# Designing a minibinder against an NTF2 family protein

A phenylalanine on one of the target's strands offers a binder two things: an aromatic ring to pack against and a backbone available for hydrogen bonding. The target is a nuclear transport factor 2 (NTF2) family protein from Bacteroidota, and the binder has 63 residues.

Target sequence: MKNFTAISRITMTLLFAAFMTLNVVGQVIPVGKYDTTNYPKDRKIINSIKNSFDKSLSLNDDYVGIGADGKMSYGVPAELQTFVEDSISFKSVTPVPGTELLRIFNGTTAIKTKTVDIVFNSPKGDVHFKVIRAETFIKQKGKWYFVLGQGTNFMTQEEFDEYRKLHTSKIDR

Starting binder: VDLSDMTDEELEEYFREYAYRTVERFMKEKKGKVDKEEVEKEAKEFFEGLMAAYNDMKKQFNN

Backbone model:
Amino acid sequence: MKNFTAISRITMTLLFAAFMTLNVVGQVIPVGKYDTTNYPKDRKIINSIKNSFDKSLSLNDDYVGIGADGKMSYGVPAELQTFVEDSISFKSVTPVPGTELLRIFNGTTAIKTKTVDIVFNSPKGDVHFKVIRAETFIKQKGKWYFVLGQGTNFMTQEEFDEYRKLHTSKIDR
Amino acid sequence: VDLSDMTDEELEEYFREYAYRTVERFMKEKKGKVDKEEVEKEAKEFFEGLMAAYNDMKKQFNN
């Protein structure tokens, strides 16, 4: 009876852990689904890019930024302008381990997705965001350029449920 | 415009010109006319903000 009870508790714990793992699976990169080893020289170059303002890897007129707040920036100076207007600067940008995926198509187009923890300085104190980024790169004349940077605020299910309630159309009015 | 081919001085002038054009366009759109002295004053302040933001980002990723 003791050993049977202990086996049942272990089984329930393993089922709960498997359930929790399954609920997170949509947030992890599926093992083996994507080629992560093709174009190794290009991968090294692209992975050396730290931000949209790396002079070796940006096309100003071609760059578009989409802030996690939905602001569009057409060009690098326009993205800097949003920081000036909002009186913010980066305190830290910390990658969430295991979330970075770089896909390269035909050796000429690349898309990187990653999750980052961002802390901004602001006059009202530090502002914390978890942002899912999508970053697009193109190769022109043998050189890689960062051309699109999009941030999406990560929402918990609870946060998204509240957002959905606020934006639900009237049904009985 | 390819920023990767610019010297630091060229990049500063690029941001300075952007600041001037932006303030000039905003003033024309909102007031219907452009006061050159006012544009120069506002653009200088805006340029200084752009350079501060740029340098802060460089510091963040170089540290």

That phenylalanine is the target's Phe90, which joins Phe53, Leu80 and Phe83 in a hydrophobic patch under the binder's second helix. The binder's first helix lies against target Pro77, and its N-terminal loop reaches target Lys55, Lys143 and Tyr145.

All structures here are predicted, and every outcome is computed from them rather than measured. Each step mutates the baseline, meaning the best binder so far.

## Step 1: Phe15Asp and Leu50Tyr

Phe15Asp with Leu50Tyr comes out behind in the prediction. In the baseline, Phe15 on helix 1 rests on target Pro77 and Leu80, and Leu50 on helix 2 meets target Leu80 and Gln81. The variant cannot be placed reliably. A charge against nonpolar side chains is a plausible cause, though the two mutations are not separated.

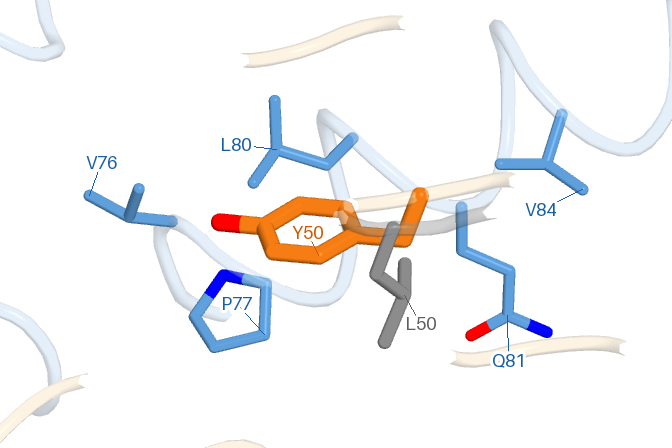
Leu50Tyr, overlaid on the earlier pose near target Leu80 and Gln81, with the old side chain gray, the new one orange and target residues blue. In every panel, a dashed line is a polar contact in that particular model; the description keeps to bonds found in a majority of the models.

## Step 2: Phe46Ser and Asp56Lys

Phe46Ser and Asp56Lys, both on helix 2, are together predicted to be neutral and are not kept. Phe46 covers target Gln81 and Val84, whereas serine only grazes Gln81. Lys56 packs against target Ser89, which aspartate hardly reaches. Gains and losses may cancel, or neither contact may matter much.

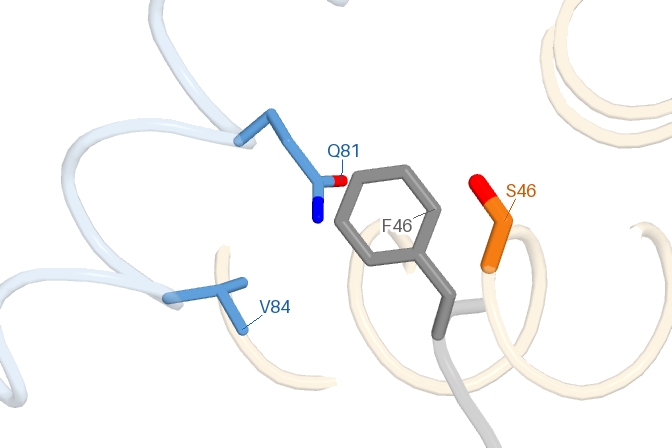
Phe46Ser beside target Gln81 and Val84.

## Step 3: Phe46Tyr and Tyr54His

Combining Phe46Tyr with Tyr54His is predicted to be deleterious. The baseline's Tyr54, on helix 2, lies against target Phe53 and Leu80, and the variant has no dependable binding mode. Both mutations add polarity near hydrophobic surface, which may account for the result.

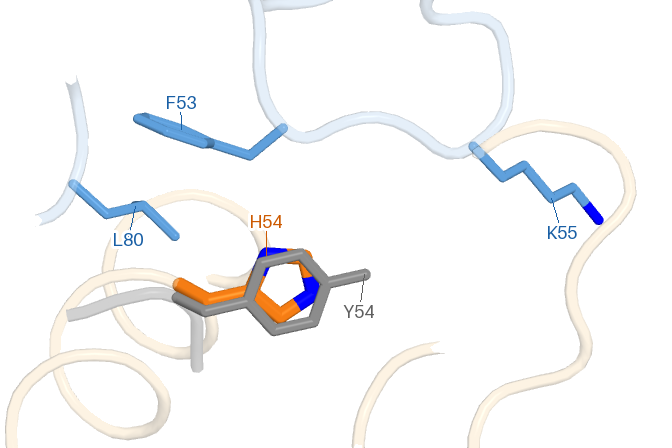
Tyr54His with target Phe53, Lys55 and Leu80.

## Step 4: Tyr18Met and Asp56Leu

The prediction puts Tyr18Met with Asp56Leu behind the baseline. Tyr18 on helix 1 covers target Pro77 and Ala78 and hydrogen-bonds to Gln81. Methionine has neither the ring nor the hydroxyl, but the variant's placement is too uncertain to confirm that explanation.

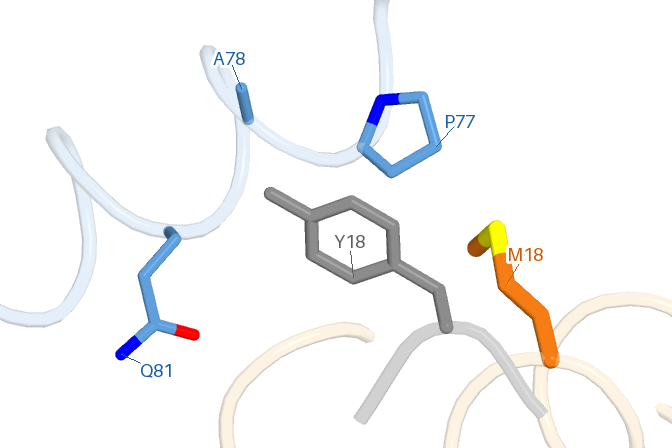
Tyr18Met near target Pro77, Ala78 and Gln81.

## Step 5: Asp2Glu and Asp56Thr

Asp2Glu plus Asp56Thr is predicted to be deleterious. In the binder's N-terminal loop, Asp2 forms a salt bridge with target Lys143 and a hydrogen bond to Tyr145. Glutamate keeps the charge, yet no convincing complex emerges. The contacts do not explain why.

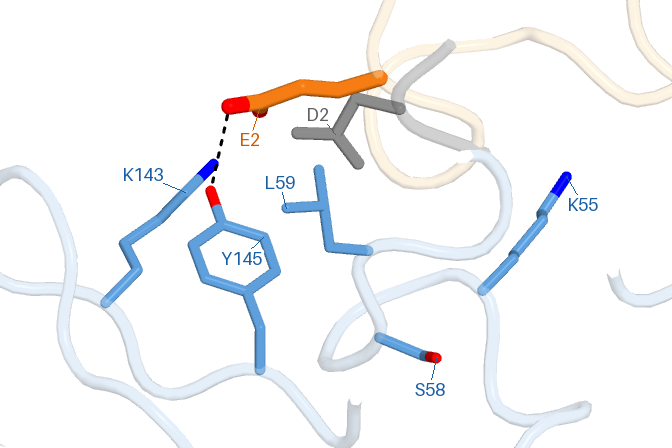
Asp2Glu among target Leu59, Lys143 and Tyr145.

## Step 6: Tyr14Phe and Phe15His

With Tyr14Phe and Phe15His, the design falls behind in the prediction. Both original helix 1 rings touch target Pro77, and Phe15 also reaches target Leu80. The variant finds no settled position. As with aspartate in step 1, a more polar residue 15 may suit this surface poorly.

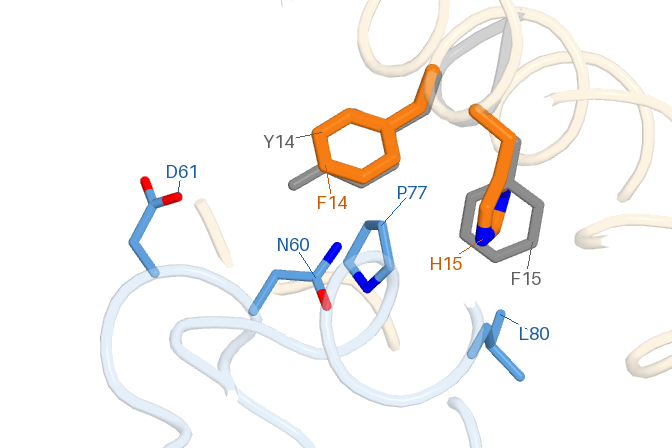
Tyr14Phe and Phe15His, overlaid on the earlier pose, near target Asp61, Pro77 and Leu80.

## Step 7: Asp56Leu and Gln60Ala

Asp56Leu paired with Gln60Ala is predicted to be deleterious, so the starting design remains the baseline. Gln60, near the end of helix 2, lies along target Phe90 and Ser92 and hydrogen-bonds to the Lys91 backbone. Alanine is probably too short to replace those contacts, although there is no reliable pose to inspect.

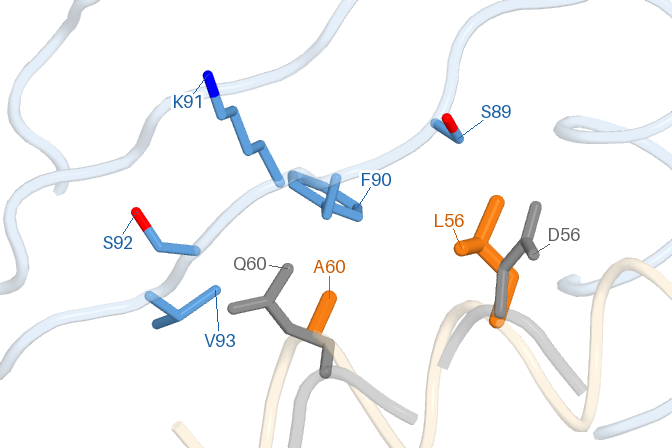
Gln60Ala and Asp56Leu along target Ser89 to Val93.

## Step 8: Phe46Leu and Asp56Asn

Phe46Leu with Asp56Asn comes out ahead in the prediction, and both enter the baseline. Leu46 only brushes target Gln81 and Val84, where phenylalanine packs. Asn56, however, settles against target Ser89 and Phe90 and hydrogen-bonds to the Phe90 backbone. An amide can donate a hydrogen bond where a carboxylate cannot, which may help, but the gain belongs to the pair.

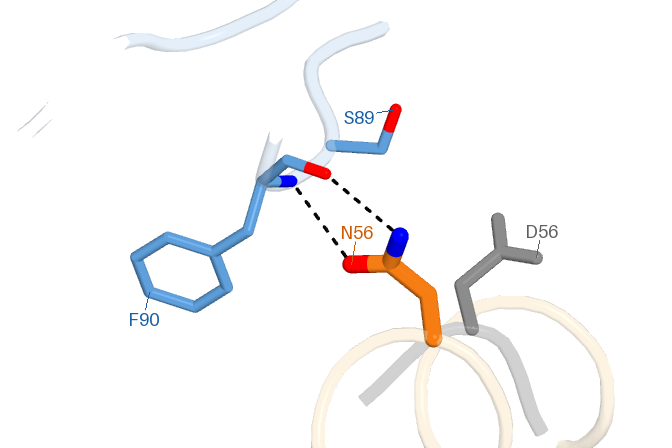
Asp56Asn beside target Ser89 and Phe90.

## Step 9: Tyr18Trp and Asn56Gln

Tyr18Trp and Asn56Gln are jointly predicted to be deleterious. Trp18 covers target Pro77 and Ala78 but lacks tyrosine's hydrogen bond to Gln81. The longer Gln56 keeps target Ser89 while losing both packing and hydrogen bonding with Phe90. Either loss could contribute.

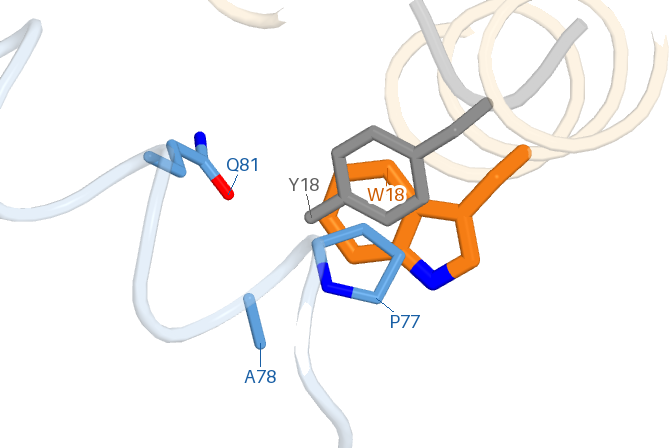
Tyr18Trp with target Pro77, Ala78 and Gln81.

## Step 10: Lys58Val and Gln60Phe

Lys58Val and Gln60Phe are jointly predicted to be beneficial and are carried forward. Binder position 58, on helix 2, makes no lasting target contact before or after. Phe60 gives up glutamine's hydrogen bond but spreads across target Phe90, Lys91, Ser92 and Val93. Broader coverage of the strand plausibly outweighs that loss, and also the loss of binder Asn56's hydrogen bond.

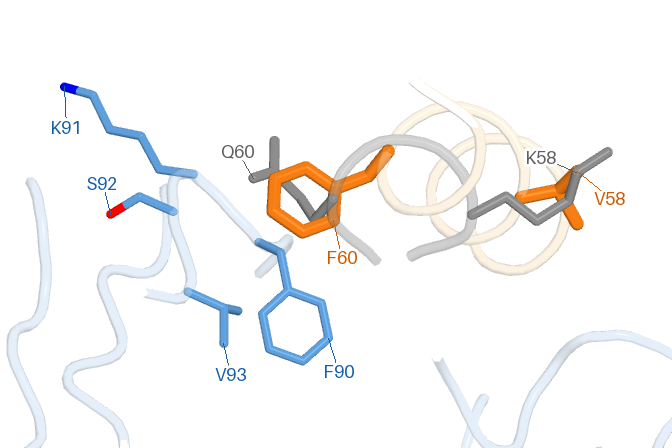
Gln60Phe and Lys58Val with target Phe90 to Val93.

## Step 11: Asp2Val and Phe61Tyr

Asp2Val with Phe61Tyr lands behind in the prediction. Val2 touches target Leu59 and Tyr145 but cannot make aspartate's hydrogen bond to Tyr145. At the end of helix 2, Phe61 meets target Lys50, Asn51 and Phe90, while tyrosine trades the first two for Phe53. Either the missing bond or the shifted ring may be responsible.

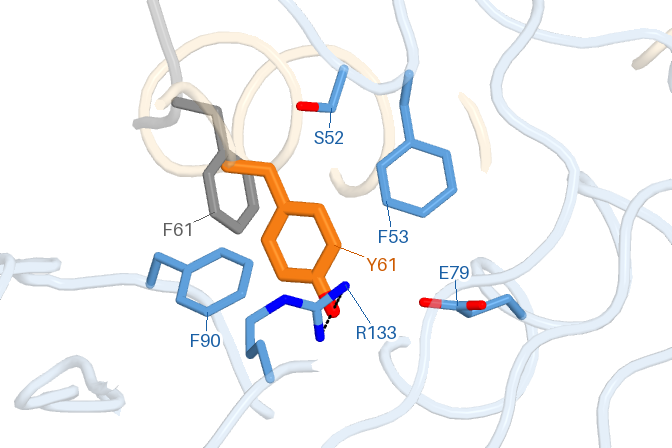
Phe61Tyr, with the old binder overlaid on the new pose, near target Phe53 and Phe90.

## Step 12: Leu50Tyr and Phe60Leu

The pairing of Leu50Tyr and Phe60Leu is predicted to be deleterious. Tyr50 adds contact with target Val84 and a hydrogen bond to Gln81, but binder Tyr18 and Leu46 lose their own interactions with that glutamine. The smaller Leu60 no longer reaches target Lys91. Tyrosine may simply displace useful contacts while coverage of the strand shrinks.

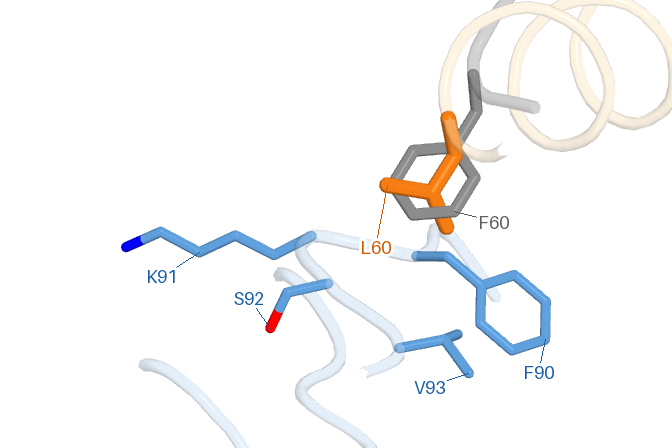
Phe60Leu against target Phe90, Lys91, Ser92 and Val93.

## Step 13: Tyr18Trp and Phe60Ile

Tyr18Trp with Phe60Ile comes out about level in the prediction, and the baseline stands. Trp18 packs against target Gln81 instead of hydrogen-bonding to it, and Ile60 retains only target Phe90 and Val93. Binder Asn56 regains its bond to the target's Phe90 backbone, which may compensate.

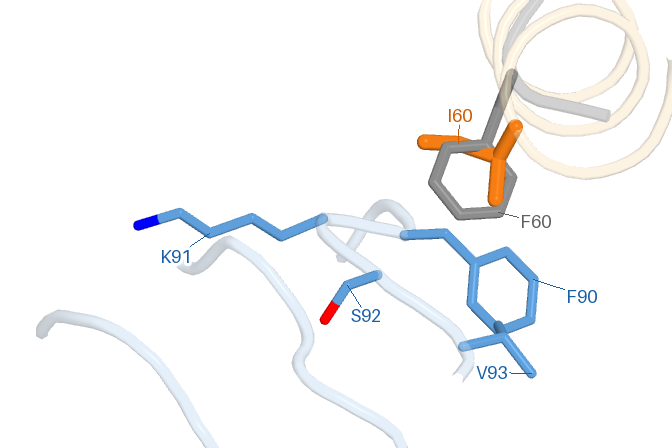
Phe60Ile beside target Phe90 to Val93.

## Step 14: Tyr54Ser and Met57Trp

Tyr54Ser and Met57Trp leave the design behind in the prediction. Ser54 keeps target Leu80 but loses Phe53. One helical turn along, Trp57 touches the same target rings as methionine: Phe53, Phe83 and Phe90. The extra bulk gains no partners and apparently fails to make up for the missing tyrosine ring.

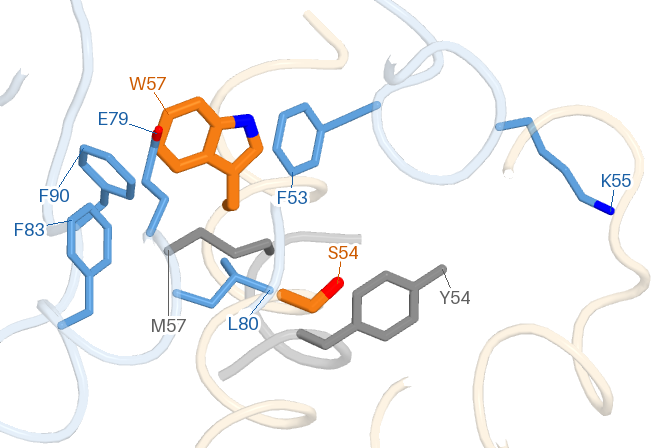
Met57Trp and Tyr54Ser among target Phe53, Leu80, Phe83 and Phe90.

## Step 15: Val1Gln and Met57Lys

Val1Gln together with Met57Lys is predicted to be deleterious. Gln1 loses valine's backbone hydrogen bond with target Asp61. Lys57 forms a salt bridge with target Glu79 and keeps Phe53 and Phe90, but lets go of Phe83. The salt bridge may not repay the cost of bringing a charge into this aromatic cluster.

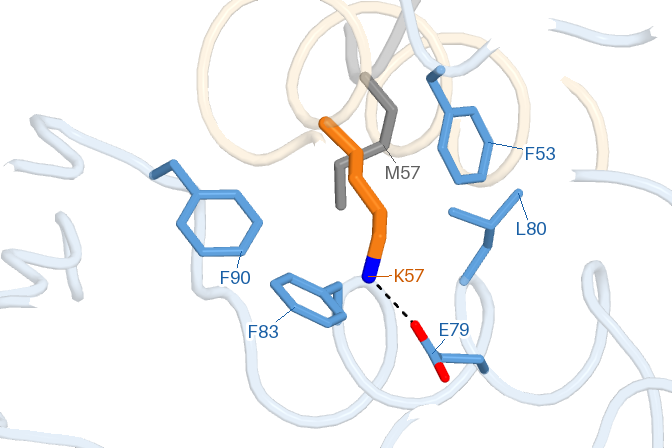
Met57Lys with target Phe53, Glu79, Phe83 and Phe90.

## Step 16: Glu45Lys and Ala53Gln

Glu45Lys and Ala53Gln, both on helix 2, move the design ahead in the prediction and join the baseline. Position 45 has no persistent target contact in either form. Ala53 scarcely reaches target Leu80 and Val84, whereas Gln53 packs against target Phe83 and Val84 and hydrogen-bonds to the backbones of Phe83 and Ile88. Glutamine seems to fill a gap and satisfy backbone groups, though the charge reversal at 45 could also contribute.

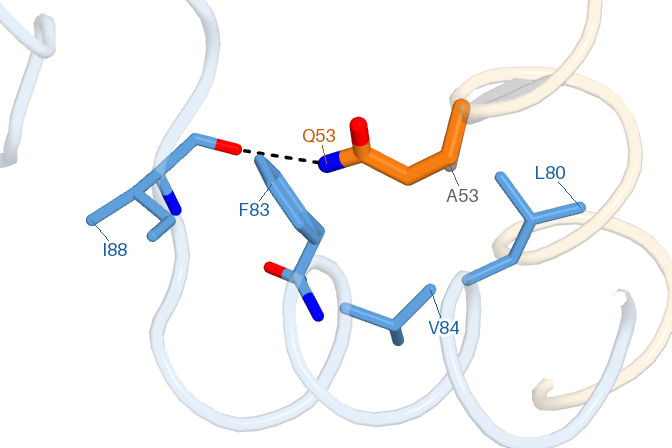
Ala53Gln near target Phe83, Val84 and Ile88.

## Step 17: Lys28Arg and Gln53Ile

In the prediction, Lys28Arg with Gln53Ile comes out behind. Neither residue at 28, on helix 1, engages the target steadily. Ile53 touches target Leu80, Phe83 and Ser89 but cannot form glutamine's hydrogen bonds, and binder Phe60 slips off target Ser92 and Val93. Hydrophobic bulk alone appears to be a poor substitute for the amide.

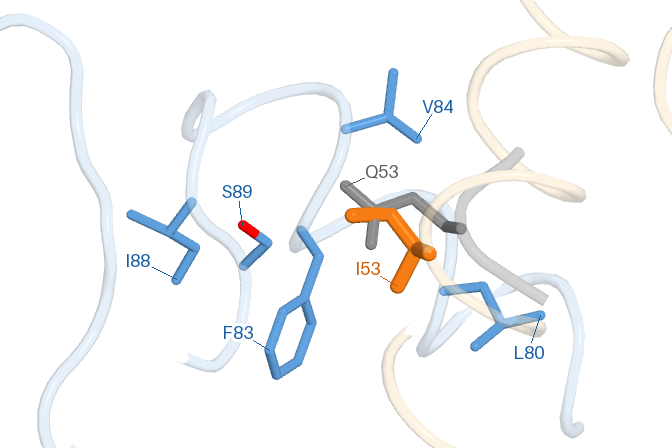
Gln53Ile among target Leu80, Phe83, Ile88 and Ser89.

## Step 18: Asp2Pro and Phe61Tyr

Asp2Pro plus Phe61Tyr is predicted to be deleterious. Pro2 stays against target Tyr145 without the hydrogen bond, and Tyr61 keeps target Lys50 but loses Asn51 and Phe90. As in step 11, both positions change together, so their effects cannot be separated.

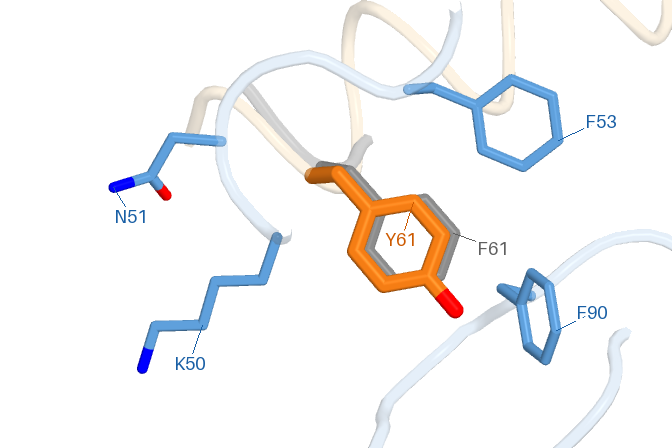
Phe61Tyr with target Lys50, Asn51, Phe53 and Phe90.

## The resulting design

The best design is the baseline from step 16, which comes out far ahead of the start in the prediction and has a confidently modelled interface. It carries Glu45Lys, Phe46Leu, Ala53Gln, Asp56Asn, Lys58Val and Gln60Phe.

Final binder: VDLSDMTDEELEEYFREYAYRTVERFMKEKKGKVDKEEVEKEAKKLFEGLMAQYNNMVKFFNN

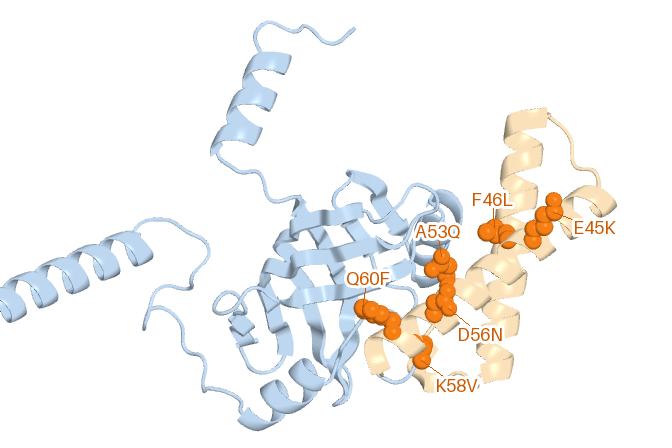
The final complex, with the target pale blue, the binder pale orange and side chains that differ from the start as orange spheres.

## What this target wants from a binder

Because every step changes two residues, preferences at single positions are inferences. The predictions favor a hydrophobic face on helix 2, with Leu50, Tyr54, Met57 and Phe61 covering target Phe53, Leu80, Phe83 and Phe90. On helix 1, they favor aromatic residues at 14, 15 and 18 around target Pro77. The binder's N-terminal loop pairs with the target backbone, while its Asp2 and Asp5 and the nearby Asp8 meet target Tyr145, Lys143 and Lys55, respectively.

The predicted gains accompany new contacts along target Phe83 to Val93. Here the models favor glutamine at binder position 53 to reach the backbone, and a large hydrophobic residue at 60, where phenylalanine is kept and isoleucine holds level in one pairing. Leucine at 46 with asparagine at 56 is also favored, although the asparagine's hydrogen bond is absent from the final model.

The predictions argue against polar or charged residues at binder positions 15 and 57, tryptophan at 57, smaller polar residues at 54, tyrosine at 50 or 61, and replacing Asp2. A new hydrogen bond or salt bridge should be weighed against the packing and bonds lost around it.